Student: What is the target, and where might a binder sit?

Tutor: It is a bacterial GIY-YIG domain-containing protein, possibly just one domain of it. The site spans several strands, their loops and an adjoining helix.

Student: Here is the target sequence: MKRRSDRNYVLYSVTCSDTGDFYIGLTVATGRAFLRSVKVRWQKHVSRAYRENKAWAFCDFLRNNADADFRYEVIEVIRGRKNAYQRERELIAEFEPTLNTF

And the starting minibinder, 93 residues long: MRRLRVRYRRPDGILVRATFSGGLILIETDDPRERYDAADRLSMGVRPLGRRIKDGRAKYLFSFNRSREDVERFIRRFAERYNLTLLSVEELQ

Tutor: Every structure and outcome here is computed, with no laboratory measurement behind it. We compare each mutant with the incumbent, the best design so far. That begins as the starting binder, which has no reliable placement on the target.

Student: If R47D/R51M were built, would it beat the incumbent at binding?

Tutor: Probably not; it is predicted to fall short. Both arginines leave the binder's fourth strand, replaced by an acid and a hydrophobic residue. Neither design docks convincingly, so contacts cannot explain the decline.

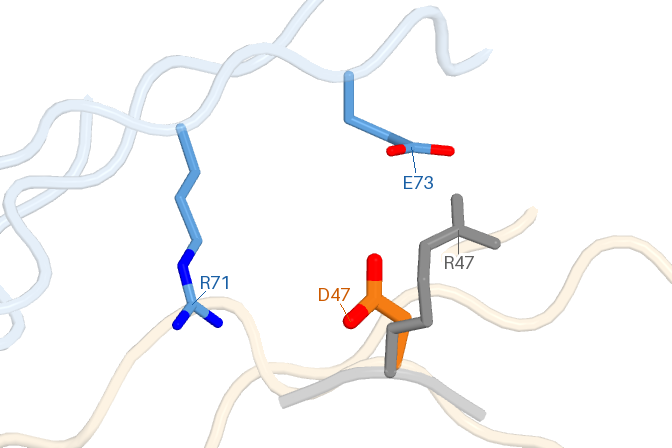
R47D near target R71 and E73, with the old side chain gray, the new one orange and target residues blue. Here and below, any dashes link polar atoms that lie close in one sampled model; a bond that most other predictions lack is treated as absent in the text.

Student: Does R3Y/R52E make the binder stick better?

Tutor: No, predicted binding worsens. The first strand gains an aromatic ring and the fourth has a charge reversed, but there is no dependable interface to interpret.

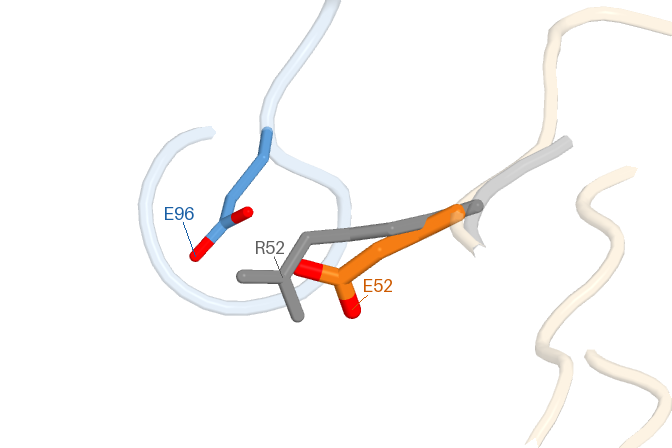
R52E near target E96, with the old binder overlaid on the new pose.

Student: What does R3I/S21D do to affinity?

Tutor: It leaves predicted affinity about the same. On the second strand, D21 forms a salt bridge and a backbone hydrogen bond with target R87, but lies near the like charge of target E94, which may offset them. I3 finds no consistent partner. The starting design remains the incumbent.

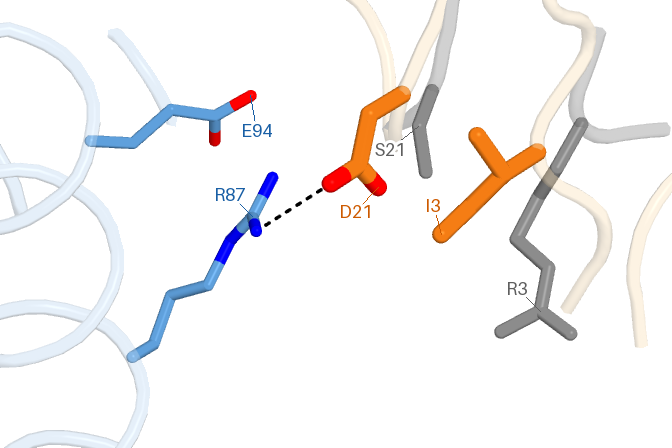
S21D and R3I near target R87 and E94, with the old binder overlaid on the new pose.

Student: Is binding enhanced by L61M/S63D?

Tutor: No, it is predicted to diminish. The fifth strand gains a more flexible hydrophobic side chain and a negative charge. The docking stays uncertain, and so does the cause.

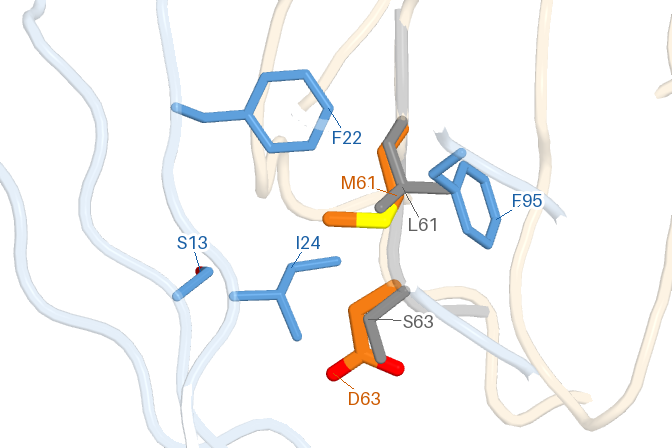
L61M and S63D near target S13, F22, I24 and F95, with the old binder overlaid on the new pose.

Student: Describe the change in predicted affinity from R47N/G50Q.

Tutor: It falls. Neutral amides replace an arginine and a glycine on the fourth strand, again with no trustworthy contacts to show why.

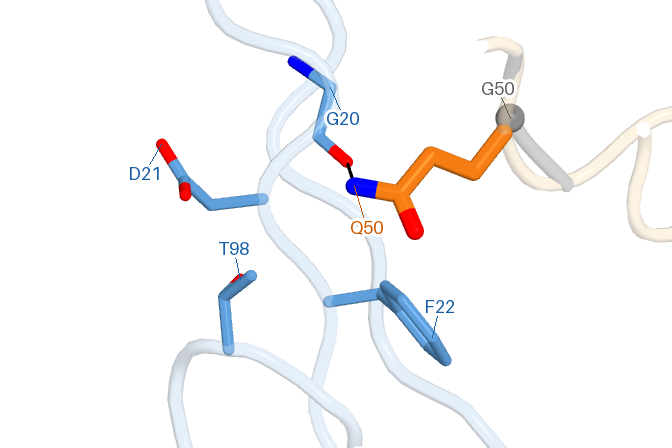
G50Q near target G20, D21, F22 and T98, with the old binder overlaid on the new pose.

Student: Would R51Q/K59R outdo the incumbent?

Tutor: Most likely, yes, by the prediction. The binder now has a definite position. The backbone of Q51 hydrogen-bonds to that of target G20, while R59, on the fifth strand, bonds to the backbone of target F95 and E96. Arginine's broad, donor-rich tip suits backbone carbonyls, though either mutation could be responsible. Both carry forward.

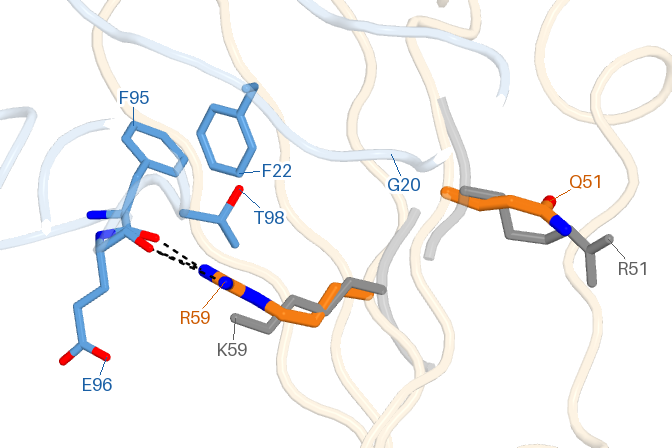
K59R and R51Q near target G20, F22, F95, E96 and T98.

Student: Does R52S/L61S improve the grip?

Tutor: No, predicted binding is much worse, and the docking becomes unreliable. In the incumbent, R52 rests against target G20 and forms a salt bridge with target D21, while L61 leans on target F22. Serine is probably too short for either role.

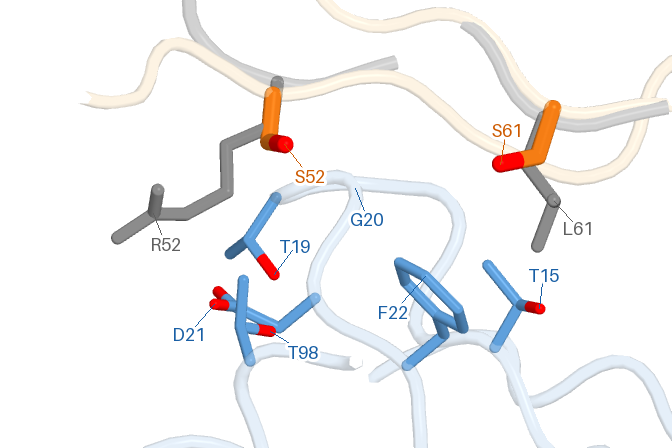
R52S and L61S near target T15, G20, D21 and F22, with the mutant overlaid on the earlier pose.

Student: How does L26Y/L49D affect affinity?

Tutor: It sharply reduces predicted affinity, leaving no settled pose. The incumbent's L26, on the third strand, touches target F95, and its L49 lies against target T15 and E73. An aspartate there might be repelled by E73, or tyrosine might crowd F95.

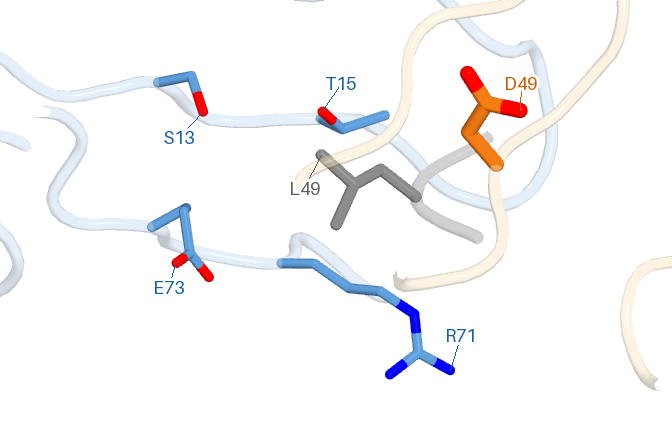
L49D near target S13, T15, R71 and E73.

Student: Does G23R/L26M enhance binding?

Tutor: Yes, greatly, in the prediction. Binder G23, in a loop, has no regular partner, whereas R23 hydrogen-bonds to the backbone of target V74 and lies along target I75. M26 keeps leucine's contact with target F95, although R59 loses its bond to that residue. The arginine's reach is a plausible explanation, but methionine may contribute. This is the new incumbent.

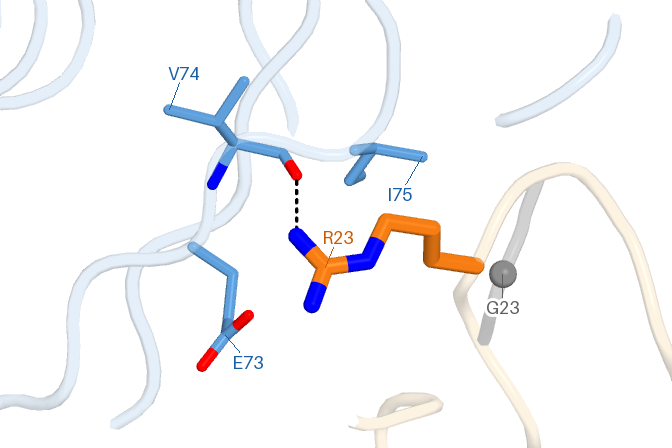
G23R near target E73, V74 and I75.

Student: Suppose R23G/Q51R were made. Would it come out ahead?

Tutor: Probably not; it is predicted to fall far short. Both positions revert to their starting residues, and the pose becomes uncertain. Glycine cannot reproduce R23's contacts with target V74 and I75. Q51 meets target G20 through its backbone, which arginine could also do, so I suspect position 23 without being able to isolate it.

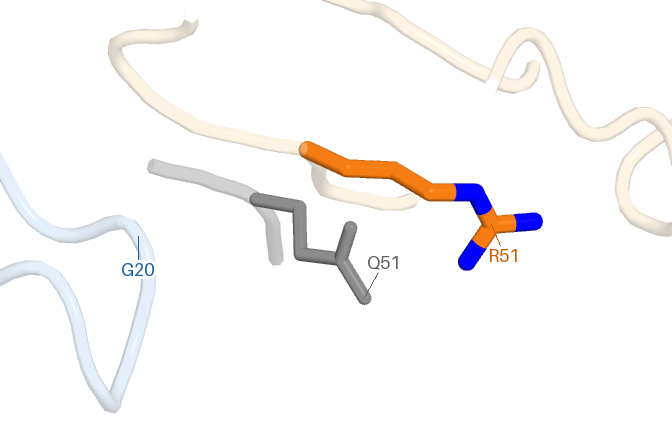
Q51R near target G20.

Student: Does S21Y/L49F/L61I help the binder hold on?

Tutor: No, modelled binding is far weaker, with no clear docking. The incumbent's S21 hydrogen-bonds to target R87 and E94 and touches target F95. L49 sits against target T15 and E73, and L61 against target F22. Added rings or isoleucine's earlier branching could each upset the fit, so no single mutation takes the blame.

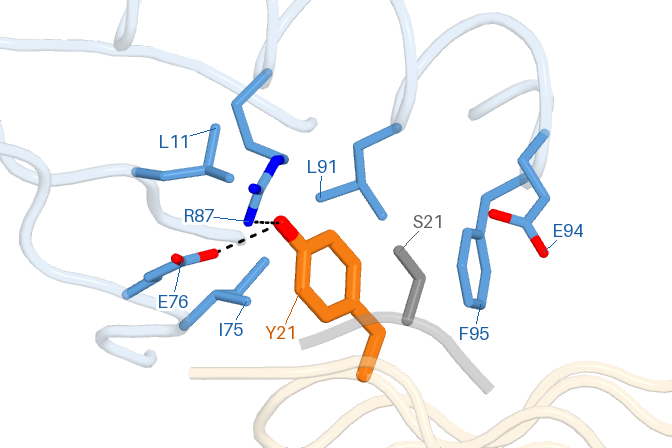
S21Y near target I75, E76, R87, L91, E94 and F95.

Student: What happens to affinity with R3D/L49W?

Tutor: Predicted affinity drops steeply, and no reliable interface remains. Binder R3 forms salt bridges with target E90 and E94, despite the nearby positive charge of target R87. Aspartate would face those acids with a like charge, and tryptophan may be too bulky for leucine's place by target T15 and E73.

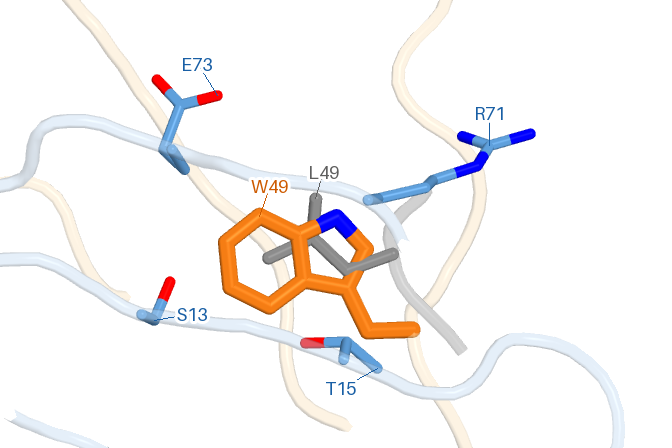
L49W near target S13, T15, R71 and E73.

Student: Is binding enhanced in R3Q/R52A?

Tutor: No, it is predicted to be greatly diminished, with the placement in doubt. Glutamine cannot keep R3's salt bridges to target E90 and E94. Alanine gives up R52's bridge to target D21 and the length to reach across target T19, G20 and T98. Whether charge or shape matters more is unresolved.

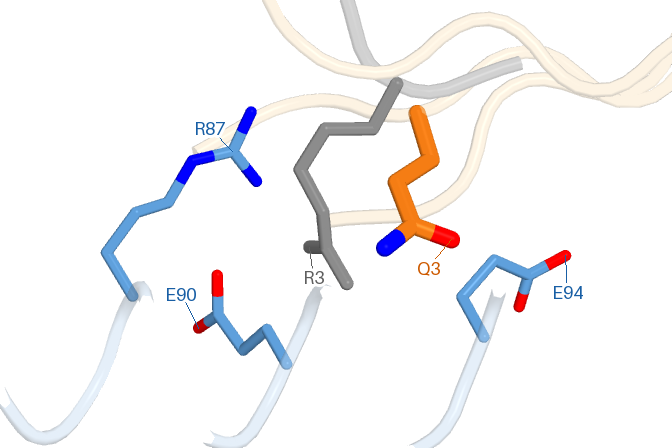
R3Q near target R87, E90 and E94.

Student: Describe how predicted affinity responds to F20I/S21W.

Tutor: It rises. Binder F20 only grazes target F95, and I20 has no lasting contact. W21 trades serine's hydrogen bonds for one to target E76 and spreads across target I75, R87, E90, L91, E94 and F95. A large ring carrying a hydrogen-bond donor seems suited to this greasy patch with its charged rim, though I20 could help indirectly.

Elsewhere, binder R5 swaps a backbone bond to target E94 for a salt bridge, while R3 loses its bridge to E94. Binder L49 gains contact with target R71. Both mutations join the incumbent.

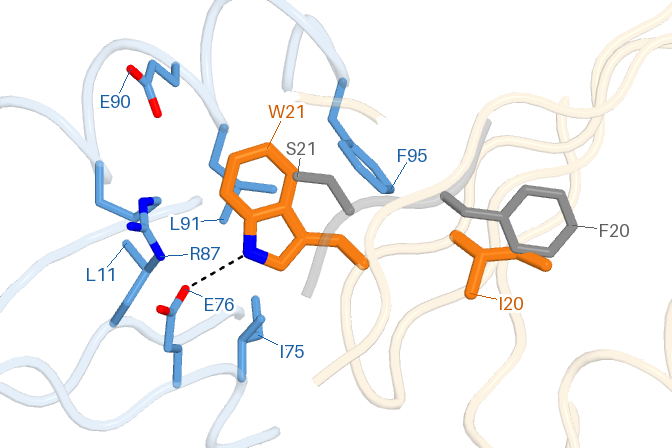
S21W and F20I near target L11, I75, E76, R87, E90, L91 and F95.

Student: Would R47A/G50V bind better than that?

Tutor: Probably not; the prediction puts it far behind. A47 loses arginine's salt bridge with target E73. V50 presses against target T15 and G20, which glycine only brushes, but binder Q51 and R59 lose their bonds to the backbone of target G20 and E96. Valine may be nudging the strand out of place. A new salt bridge from binder K54 to target E96 does not compensate.

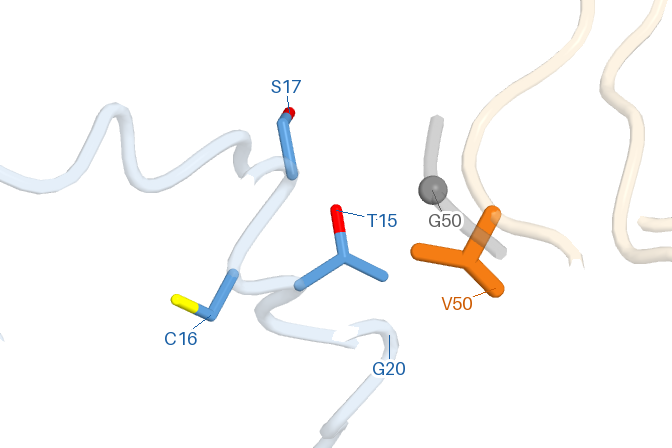
G50V near target T15, C16, S17 and G20.

Student: Does L49K/R59F/S63N make it stick better?

Tutor: No, predicted binding is much poorer and the pose is undefined. Lysine puts a charge where L49 meets target T15, R71 and E73. Phenylalanine might still touch target F22, but cannot make R59's bonds to the backbone of target F95 and E96. Asparagine may disturb S63's hydrogen bond with target E73. Any of these could matter.

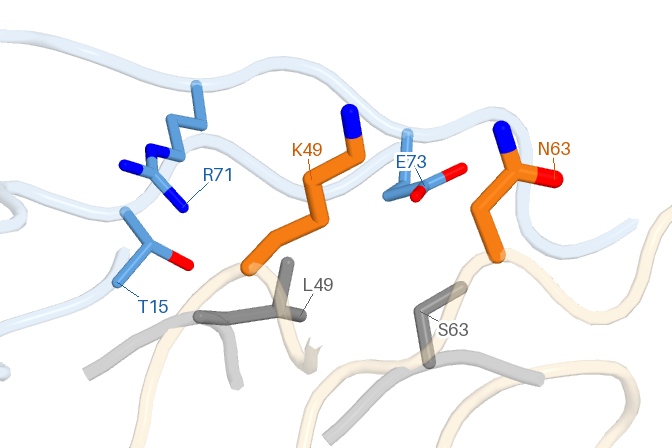
L49K and S63N near target T15, R71 and E73.

Student: What does R47L/L49P/R52I do to affinity?

Tutor: It lowers predicted affinity substantially. L47 touches target R71 instead of pairing with target E73. P49 abandons leucine's contacts and just skims target S17, and proline may distort the strand. I52 adds contact with target F22 but loses the bridge to target D21. Binder W21, Q51 and R59 also lose hydrogen bonds. New contacts from binder M26 and K54 apparently cannot offset this.

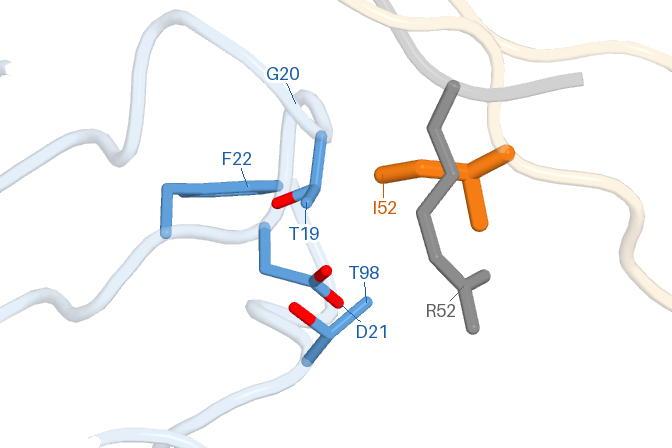
R52I near target T19, G20, D21, F22 and T98.

Student: Is binding any stronger with L24K/R47I?

Tutor: No, it is predicted to be far weaker, without a credible docking. The incumbent's L24, on the third strand, nestles against target I75 and F95, where burying lysine's charge would probably be costly. Isoleucine also removes R47's salt bridge with target E73.

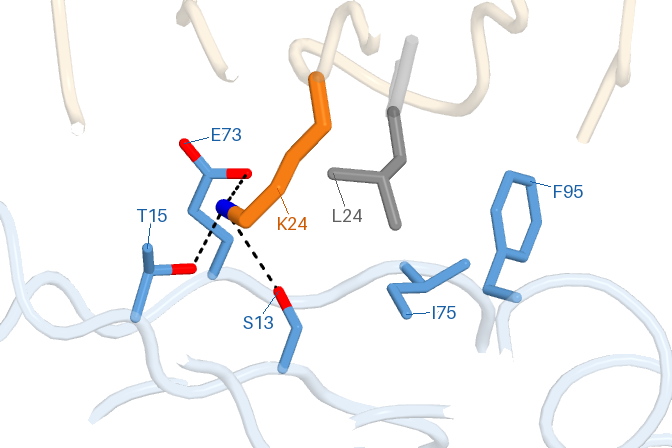
L24K near target S13, T15, E73, I75 and F95.

Student: Describe the predicted affinity change for R3H/Q51R/R52Q.

Tutor: It goes up. H3 rests against target E94 and hydrogen-bonds to it, giving up arginine's bridge to target E90 but also its repulsion from target R87. R51 only brushes target T19 and G20, losing the backbone bond to G20. Q52 now bonds to that residue's backbone and to target D21, and binder K54 gains contact with target T98. So positions 3 and 52 can do without arginine here, and Q51 is dispensable, though the credit cannot be divided. This becomes the incumbent.

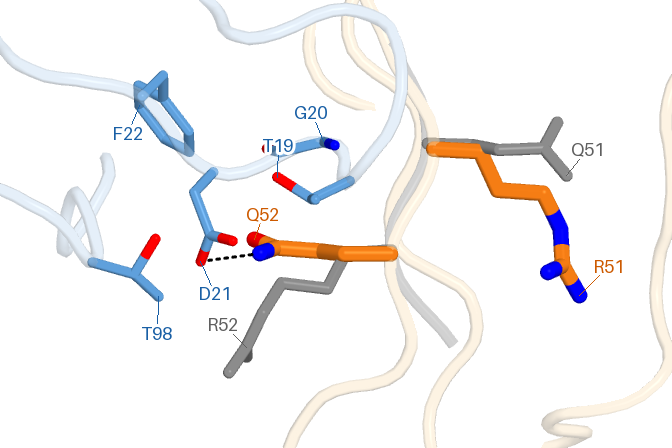
R52Q and Q51R near target T19, G20, D21, F22 and T98.

Student: Which design is best overall?

Tutor: That one, predicted to bind far better than the start, with a confident interface. It carries R3H/F20I/S21W/G23R/L26M/R52Q/K59R, and position 51 is arginine again.

Its sequence is: MRHLRVRYRRPDGILVRATIWGRLIMIETDDPRERYDAADRLSMGVRPLGRQIKDGRARYLFSFNRSREDVERFIRRFAERYNLTLLSVEELQ

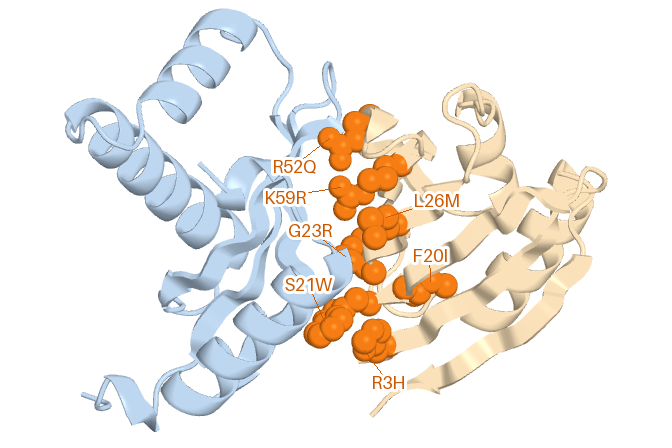
The final complex, with the target pale blue, the binder pale orange and side chains that differ from the start as orange spheres.

Student: What does this target want from a binder?

Tutor: The predictions favor hydrophobic cover for target F22, I75, L91 and F95. That means tryptophan at binder position 21, leucine at 24 and 61, and methionine at 26. Leucine also suits 49, against target T15, R71 and E73.

Around that core, they favor positive or hydrogen-bonding partners for the target's acids. Binder R23, R47 and S63 meet target E73, with R23 forming a salt bridge in the final model. Binder H3 and R5 meet target E94, Q52 meets target D21, and K54 meets target E96. Binder R59 holds the backbone of target F95 and E96.

They disfavor removing R47, putting charge, rings or proline at 49, adding charge at 24, enlarging G50, and shrinking 52 or 61. Because every mutant combines mutations, these are patterns across designs, and no single residue's effect is established.